# Reading an antibody interface on a hydrogenase

The target is a protein from Campylobacterales annotated as a hydrogenase, and the sequence used here may be just one domain of it. The site is mostly helical and mixes hydrophobic side chains with charged ones.

Target sequence: MSEDIKVLEAKVANLLQFFAKDDYSKNKVAPHIAKVSLEMNHLYQDLGFKSRVEMGKYMSEHFPKLSRMKPKETLWKKYLYDLILETAPACAECRDQDTCFACRV

Starting antibody Fv: VH: QVQLVQSGAEVKKPGSSVKVSCKASGGSFSILDNIFSWVRQAPGQGLEWMGGIIPRFGATNYAQKFQGRVTITADESTSTAYMELSSLRSEDTAVYYCARETMSGYLDVWGQGTTVTVSS VL: DIQMTQSPSSVSTSVGDRVTITCRASQDIDKYLAWYQQKPGKAPKLLIYDATNLQSGVPSRFSGSGSGTDFTLTISTLQPEDFATYYCQQYYLLPYTFGGGTKVDIK

Predicted starting complex, target first:
């Protein structure tokens, strides 16, 4: 499981780095989000944002194309993991794995 | 520089499928470092975005009009992207283009186009 | 979906004329607009990206302006090779959408 978690972290980091606006986003922001995306609460909470809107602005600043591609109603952690064809740890036991709305994303 | 070369023209019957290829080449090109879009143009009409793929992740996006009928894939080993359109109708008669999509989203390199004619 | 309204649909003009083509988005698309040129039987060719930036190899007589909802492509002094159809495209949100085109013909 530790190795599986490292694979998930790397995949999320690689995705974010592919879409990073600049070197700061690529080398600082992307790895941090990837690490935090493994945690069990909502991504905006685990990143320390007060709201999903605040996190959304942050994502748009650092990953503008990725943000524009995301459907408005899809939550960020679900979206990132869908793009890498994986399931986030917080959703692993979720009965609604297709949408993951009932799970913490 | 990157070049996109598409497969040849096709004549199809209604209800069948067509699969158009788009081979990418040039320089130190890697299909995994690029994003591709498919755009079609019916005779005498404008351009219509169908969908795209991010080959590194296998992630696809389709315009809702084509959802369920279009499948876009990529093959790293052959540096080739594919677009398959099923349940063909006469209104699917068009020139189909593949294009490289930049990180901003505009299409900076285009294939030569593939004419697909759907007739009884 | 974001609708792109392009005008005029066609224009008859002469070599040396100034040509102005407009594109209006149904919502704010910031700078995420491109202009393409297409000649009969050929693939579209990128001219302008991010509303105002000239693609490498495109003559300086082409220029783009605008942001938000209203965009303009200008050909300052039309040349014989500029007779073509021009399309705008938004890439702010999926699905990406194109304007209906403007055909620039010899008068």

All structures and binding outcomes here are computer predictions rather than measurements. Binder residues carry H: for the heavy chain or L: for the light chain, target residues have no prefix, and numbering is sequential along each chain. Each variant is made from the running best, initially the starting Fv, and compared with it.

## The light chain and its heavy-chain neighbours

Take L:Gln55→Glu/L:Leu93→Thr. The glutamine, in CDR-L2, makes no lasting target contact, and the leucine, in CDR-L3, grazes Arg68. What is the predicted effect on binding?

Improvement, and both mutations are kept. L:Glu55 still has no regular partner and L:Thr93 still only grazes Arg68, so the contacts do not explain the gain.

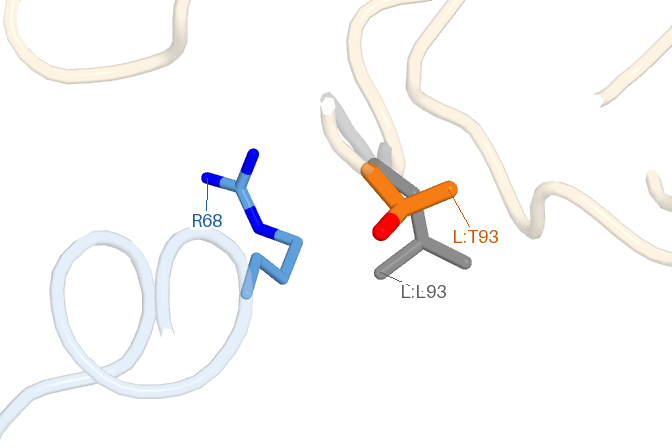
L:Leu93→Thr beside Arg68, with the old side chain gray, the new one orange and the target blue. The close-ups each come from a single predicted structure, whose polar contacts are dashed; the text counts only contacts that most of the models share.

Now consider H:Thr102→Gln/L:Leu94→Pro. The threonine, in CDR-H3, brushes Lys65, while the leucine, in CDR-L3, rests against Met69. Which is predicted to bind more tightly, this variant or the running best?

The running best, by far. H:Gln102 still brushes Lys65, but L:Pro94 loses Met69. Elsewhere, H:Ala59 leaves Leu83 and L:Tyr96 loses its hydrogen bond to Lys65. These losses may add up, though neither mutation can be blamed individually.

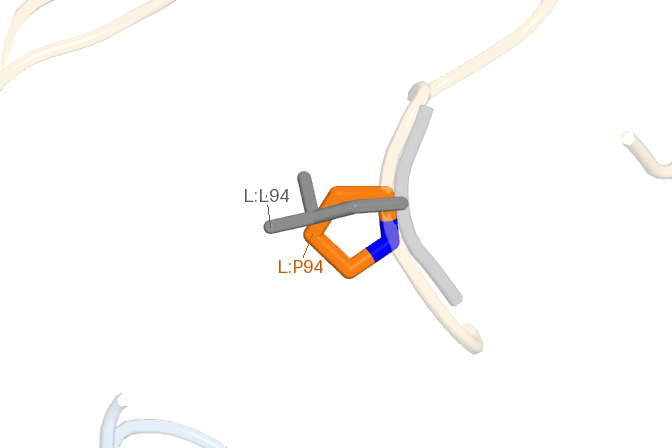
L:Leu94→Pro, with the old binder laid onto the new pose and no target residue near enough to draw.

In CDR-L3, the backbone of L:Tyr91 hydrogen-bonds to Arg68, and L:Tyr96 bonds to Lys65. Would you expect L:Tyr91→Arg/L:Tyr96→Arg to help the binder engage?

No, it should hinder engagement. The Fv adopts a different pose, with L:Arg91 touching Ala10 and bonding to its backbone, and L:Arg96 bonding to Asn14. Plausibly, the added positive charges are unwelcome beside Lys65 and Arg68.

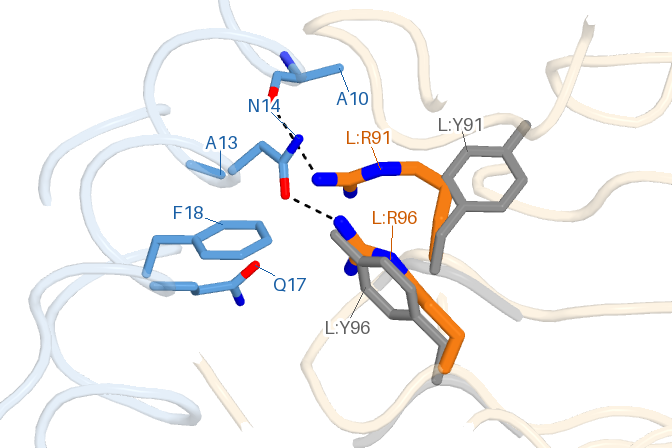
L:Tyr91→Arg/L:Tyr96→Arg near Ala10, Asn14 and Phe18, with the old binder laid onto the new pose.

## CDR-H2 and CDR-H3

H:Ala59, in CDR-H2, lies against Leu83. H:Met103, in CDR-H3, touches Phe18, Phe19 and Lys65, and L:Leu94 meets Met69. What verdict describes the predicted binding consequence of H:Ala59→Gly/H:Met103→Asp/L:Leu94→Pro?

Improvement, and all three carry forward. H:Gly59 forms a backbone-to-backbone hydrogen bond with Leu83, the backbone of H:Asp103 bonds to Lys65, and this time L:Pro94 holds Met69. H:Ile35 gains Phe19, H:Phe57 gains Ile84, and the backbone of L:Tyr92 bonds to Arg68, although L:Tyr96 releases Lys65. Glycine may let the backbones approach, and aspartate may suit the positive neighbourhood, but their contributions cannot be separated.

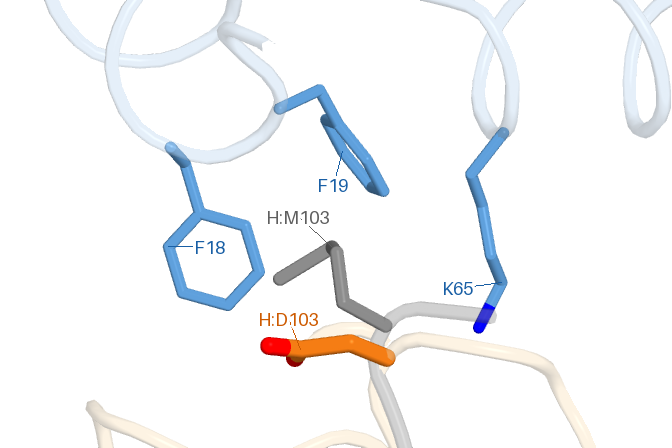
H:Met103→Asp with Phe18, Phe19 and Lys65.

H:Phe57, in CDR-H2, now nestles among Asn14, Leu15, Phe18 and Ile84. Between H:Phe57→Trp and the running best, which should bind more tightly?

The running best, by a wide predicted margin. Tryptophan keeps those partners and adds Lys11, but H:Ile54 loses Phe18. The larger ring may disturb its neighbour's packing.

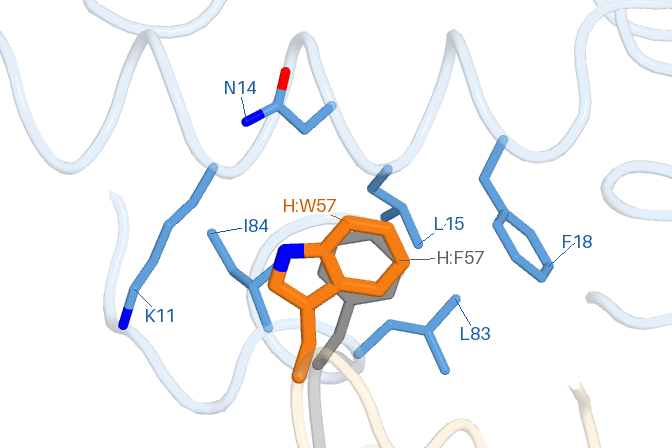
H:Phe57→Trp among Lys11, Asn14, Leu15, Phe18 and Ile84.

H:Gly59 pairs its backbone with that of Leu83. Should H:Gly59→Pro help engagement?

No, predicted binding weakens. Proline only skims Leu83, and a new contact between H:Thr60 and Met69 does not compensate. Proline lacks an amide hydrogen and restricts backbone shape, either of which could cost the bond.

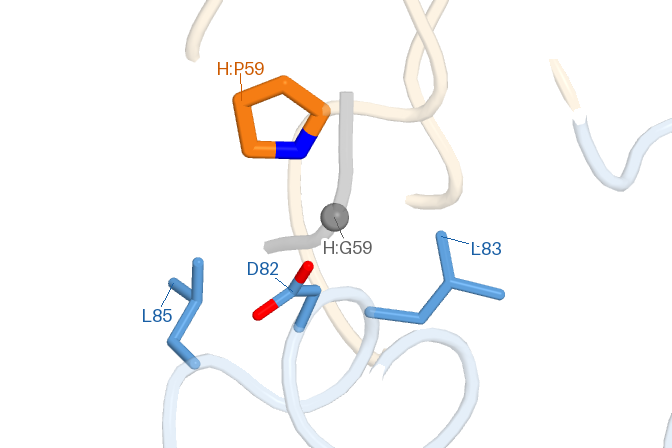
H:Gly59→Pro beside Asp82, Leu83 and Leu85.

Next comes H:Phe57→Tyr/H:Thr102→Ile/H:Ser104→Leu. The phenylalanine occupies the patch around Leu15 and Phe18, while the backbones of the two CDR-H3 residues currently bond to Lys65 and Arg68, respectively. What happens to predicted binding?

Decline, and a steep one. No reliable pose emerges, so there are no new contacts to interpret and no way to single out a cause.

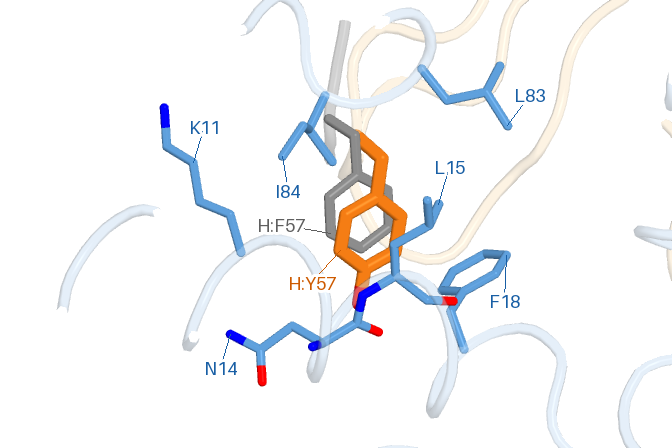
H:Phe57→Tyr near Asn14, Leu15, Phe18 and Ile84, with the variant laid onto the earlier design's pose.

Compare H:Phe57→Tyr/L:Tyr91→Arg/L:Thr93→Asp with the running best, where the phenylalanine fills that same patch, the backbone of L:Tyr91 bonds to Arg68, and L:Thr93 lightly touches that arginine. Which is the tighter binder in the prediction?

The running best, by a long way. The pose shifts: H:Tyr57 lies against Leu15, Phe19 and Leu83, L:Asp93 forms a salt bridge with Lys72, and L:Arg91 sits near Arg68. H:Ile35 and H:Ile54 trade Phe18 for Met69, the former also reaching Lys65, and H:Gly59 loses its bond to Leu83. Repulsion between the arginines and the disrupted packing may both contribute.

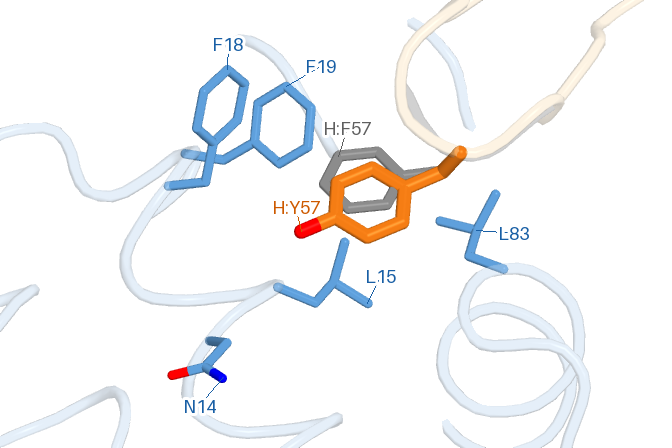
H:Phe57→Tyr near Leu15, Phe19 and Leu83, with the old binder laid onto the new pose.

Return to H:Thr102, whose backbone bonds to Lys65. Would you expect H:Thr102→Gln, on its own, to help?

Yes, it is predicted to help, and it joins the running best. Glutamine makes only glancing contact with Lys65, so the contacts offer no explanation. Notice that both mutations of the unsuccessful H:Thr102→Gln/L:Leu94→Pro pair are now present, which suggests that their effect depends on the surrounding sequence.

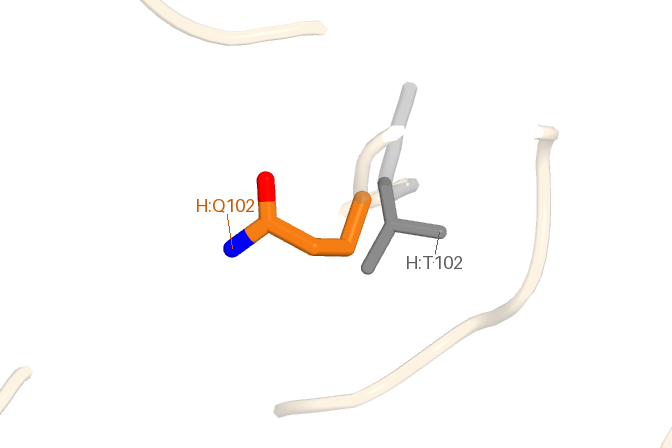
H:Thr102→Gln, with no target residue near enough to draw.

## The surface around Phe18 and Leu83

Beside H:Phe57 and its hydrophobic patch, H:Gly58 brushes Leu83 and Leu85. In CDR-L3, L:Tyr92 leans on Arg68 and bonds to it through its backbone. Which word sums up the predicted effect of H:Phe57→Ile/H:Gly58→Ser/L:Tyr92→Leu?

Decline, by a large margin. The binder cannot be placed with confidence. Removing aromatic rings from two parts of the interface may be costly, but no contacts are available to support that reading.

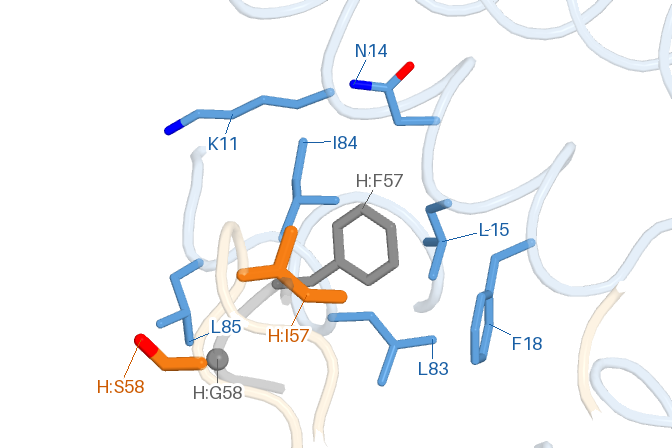
H:Phe57→Ile/H:Gly58→Ser with Leu15, Phe18, Leu83, Ile84 and Leu85.

H:Phe57→Leu/L:Tyr91→Gln replaces the ring beside Leu15 and Phe18, along with the tyrosine whose backbone bonds to Arg68. Should the variant or the running best hold the target more tightly?

The prediction strongly favors the running best. Again there is no trustworthy pose. Leucine may be a poor substitute for a flat ring, although the light-chain mutation could equally be responsible.

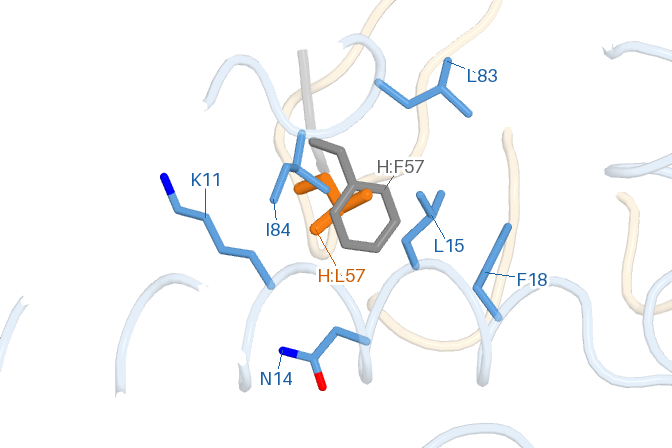
H:Phe57→Leu with Asn14, Leu15, Phe18 and Ile84.

H:Asn34, in CDR-H1, just reaches Phe18, while H:Gly59 and H:Asp103 make their backbone bonds to Leu83 and Lys65. Is H:Asn34→Asp/H:Gly59→Arg/H:Asp103→Gly likely to help engagement?

No, it should hinder it greatly. H:Asp34 has no stable contact, and H:Arg59 rests on Leu83 without the backbone bond. H:Gly103 still bonds to Lys65, though the negative charge there is gone. H:Arg56 gains Phe18, but H:Ile54 loses Phe19 and H:Phe57 loses Ile84. One possible cause is that a side chain at H:59 unseats CDR-H2, since alanine and proline also lack that bond.

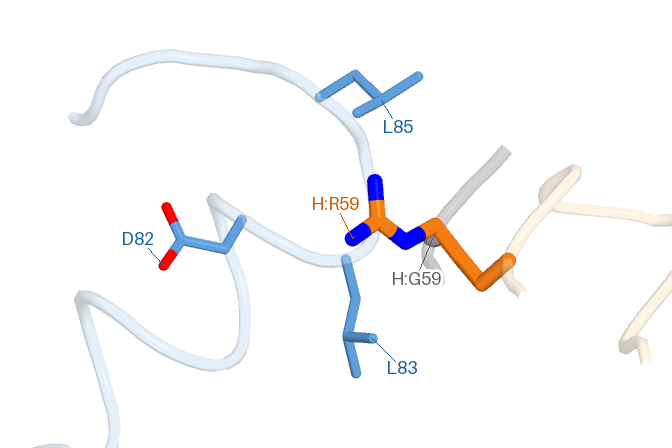
H:Gly59→Arg beside Asp82, Leu83 and Leu85.

Recall that H:Phe57 touches Asn14, Leu15, Phe18 and Ile84, and that H:Gly58 skims Leu83 and Leu85. What is your forecast for H:Phe57→Met/H:Gly58→Asp?

Decline, with predicted binding far weaker. Methionine retains only Leu15 and Phe18, aspartate finds no steady partner, and H:Gly59 loses its bond to Leu83. A flexible chain may fill the patch less well than a ring, and a charge may sit badly near the leucines.

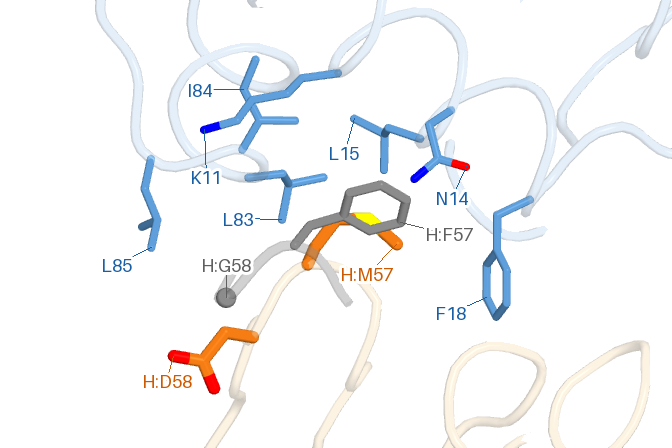
H:Phe57→Met/H:Gly58→Asp with Leu15, Phe18, Leu83 and Leu85.

Revisit H:Phe57→Trp, now with H:Gln102 present and the phenylalanine's partners unchanged. Which is expected to bind more tightly, variant or running best?

The running best, though the predicted gap is less severe than before. Tryptophan keeps Asn14, Leu15, Phe18 and Ile84, yet H:Ile54 again loses Phe18. The same loss in both backgrounds supports the idea of crowding.

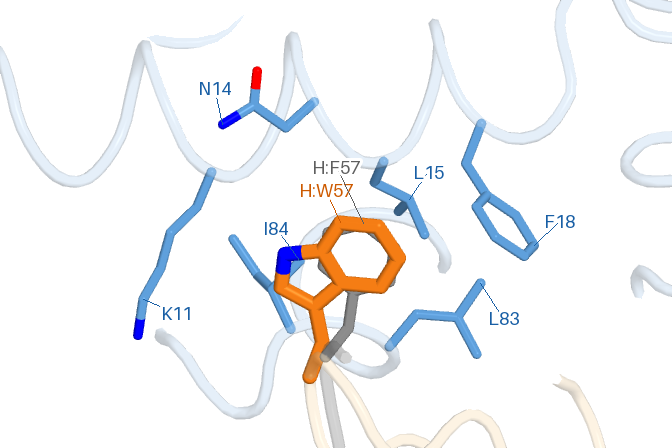
H:Phe57→Trp among Asn14, Leu15, Phe18 and Ile84.

H:Asn34 grazes Phe18, and H:Asn61, in CDR-H2, grazes Met69. Would you expect H:Asn34→Ser/H:Asn61→Trp to help the binder engage?

Yes, it should help, and both mutations are kept. H:Ser34 remains at the edge of Phe18, whereas H:Trp61 lies against Phe19, Met69 and Leu83 and hydrogen-bonds to Tyr79. Tryptophan offers both a broad nonpolar face and a hydrogen-bond donor, a plausible fit here, although no variant separates its effect from the serine's.

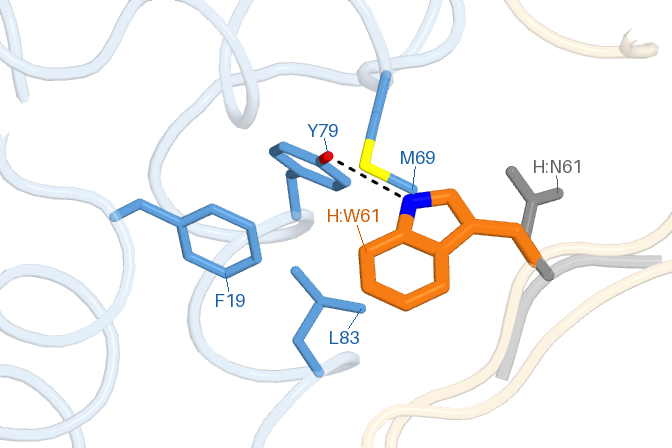
H:Asn61→Trp with Phe19, Met69, Tyr79 and Leu83.

## The whole interface

This variant is the overall best, with a confidently modelled interface and far better predicted binding than the start. It carries H:Asn34→Ser/H:Ala59→Gly/H:Asn61→Trp/H:Thr102→Gln/H:Met103→Asp and L:Gln55→Glu/L:Leu93→Thr/L:Leu94→Pro.

Final sequence: VH: QVQLVQSGAEVKKPGSSVKVSCKASGGSFSILDSIFSWVRQAPGQGLEWMGGIIPRFGGTWYAQKFQGRVTITADESTSTAYMELSSLRSEDTAVYYCAREQDSGYLDVWGQGTTVTVSS VL: DIQMTQSPSSVSTSVGDRVTITCRASQDIDKYLAWYQQKPGKAPKLLIYDATNLESGVPSRFSGSGSGTDFTLTISTLQPEDFATYYCQQYYTPPYTFGGGTKVDIK

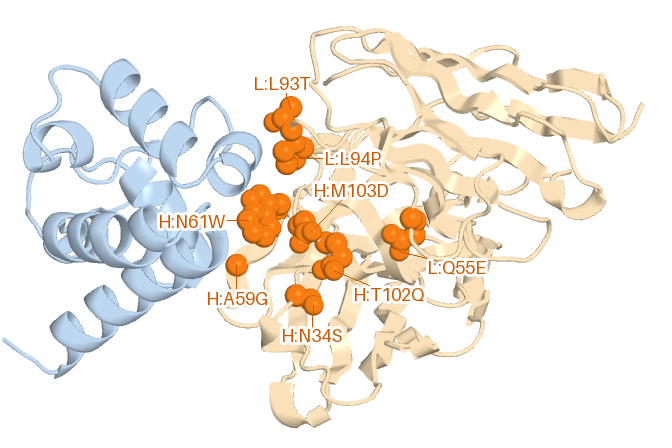
The final complex, with the target pale blue, the binder pale orange and side chains that differ from the start as orange spheres.

What, then, does this target want? The predictions favor hydrophobic cover: H:Ile35 and H:Ile54 over Phe18 and Phe19, H:Phe57 among Asn14, Leu15, Phe18 and Ile84, and H:Trp61 across Phe19, Met69 and Leu83, with L:Pro94 also on Met69. They favor glycine at H:59, where the backbone pairs with Leu83.

Around the positive residues, they favor acidic side chains and backbone hydrogen bonds. Lys65 takes a salt bridge from H:Glu101 and a backbone bond from H:Asp103. Arg68 meets the backbones of H:Ser104, L:Tyr91 and L:Tyr92, rests against L:Tyr32 and L:Tyr92, and offers its own backbone to L:Thr93.

The predictions argue against putting arginine into CDR-L3 near Lys65 and Arg68, and against replacing H:Phe57, H:Gly58 or H:Gly59. Among those replacements, only tryptophan at H:57 and proline at H:59 are tested alone, so the other warnings are less certain.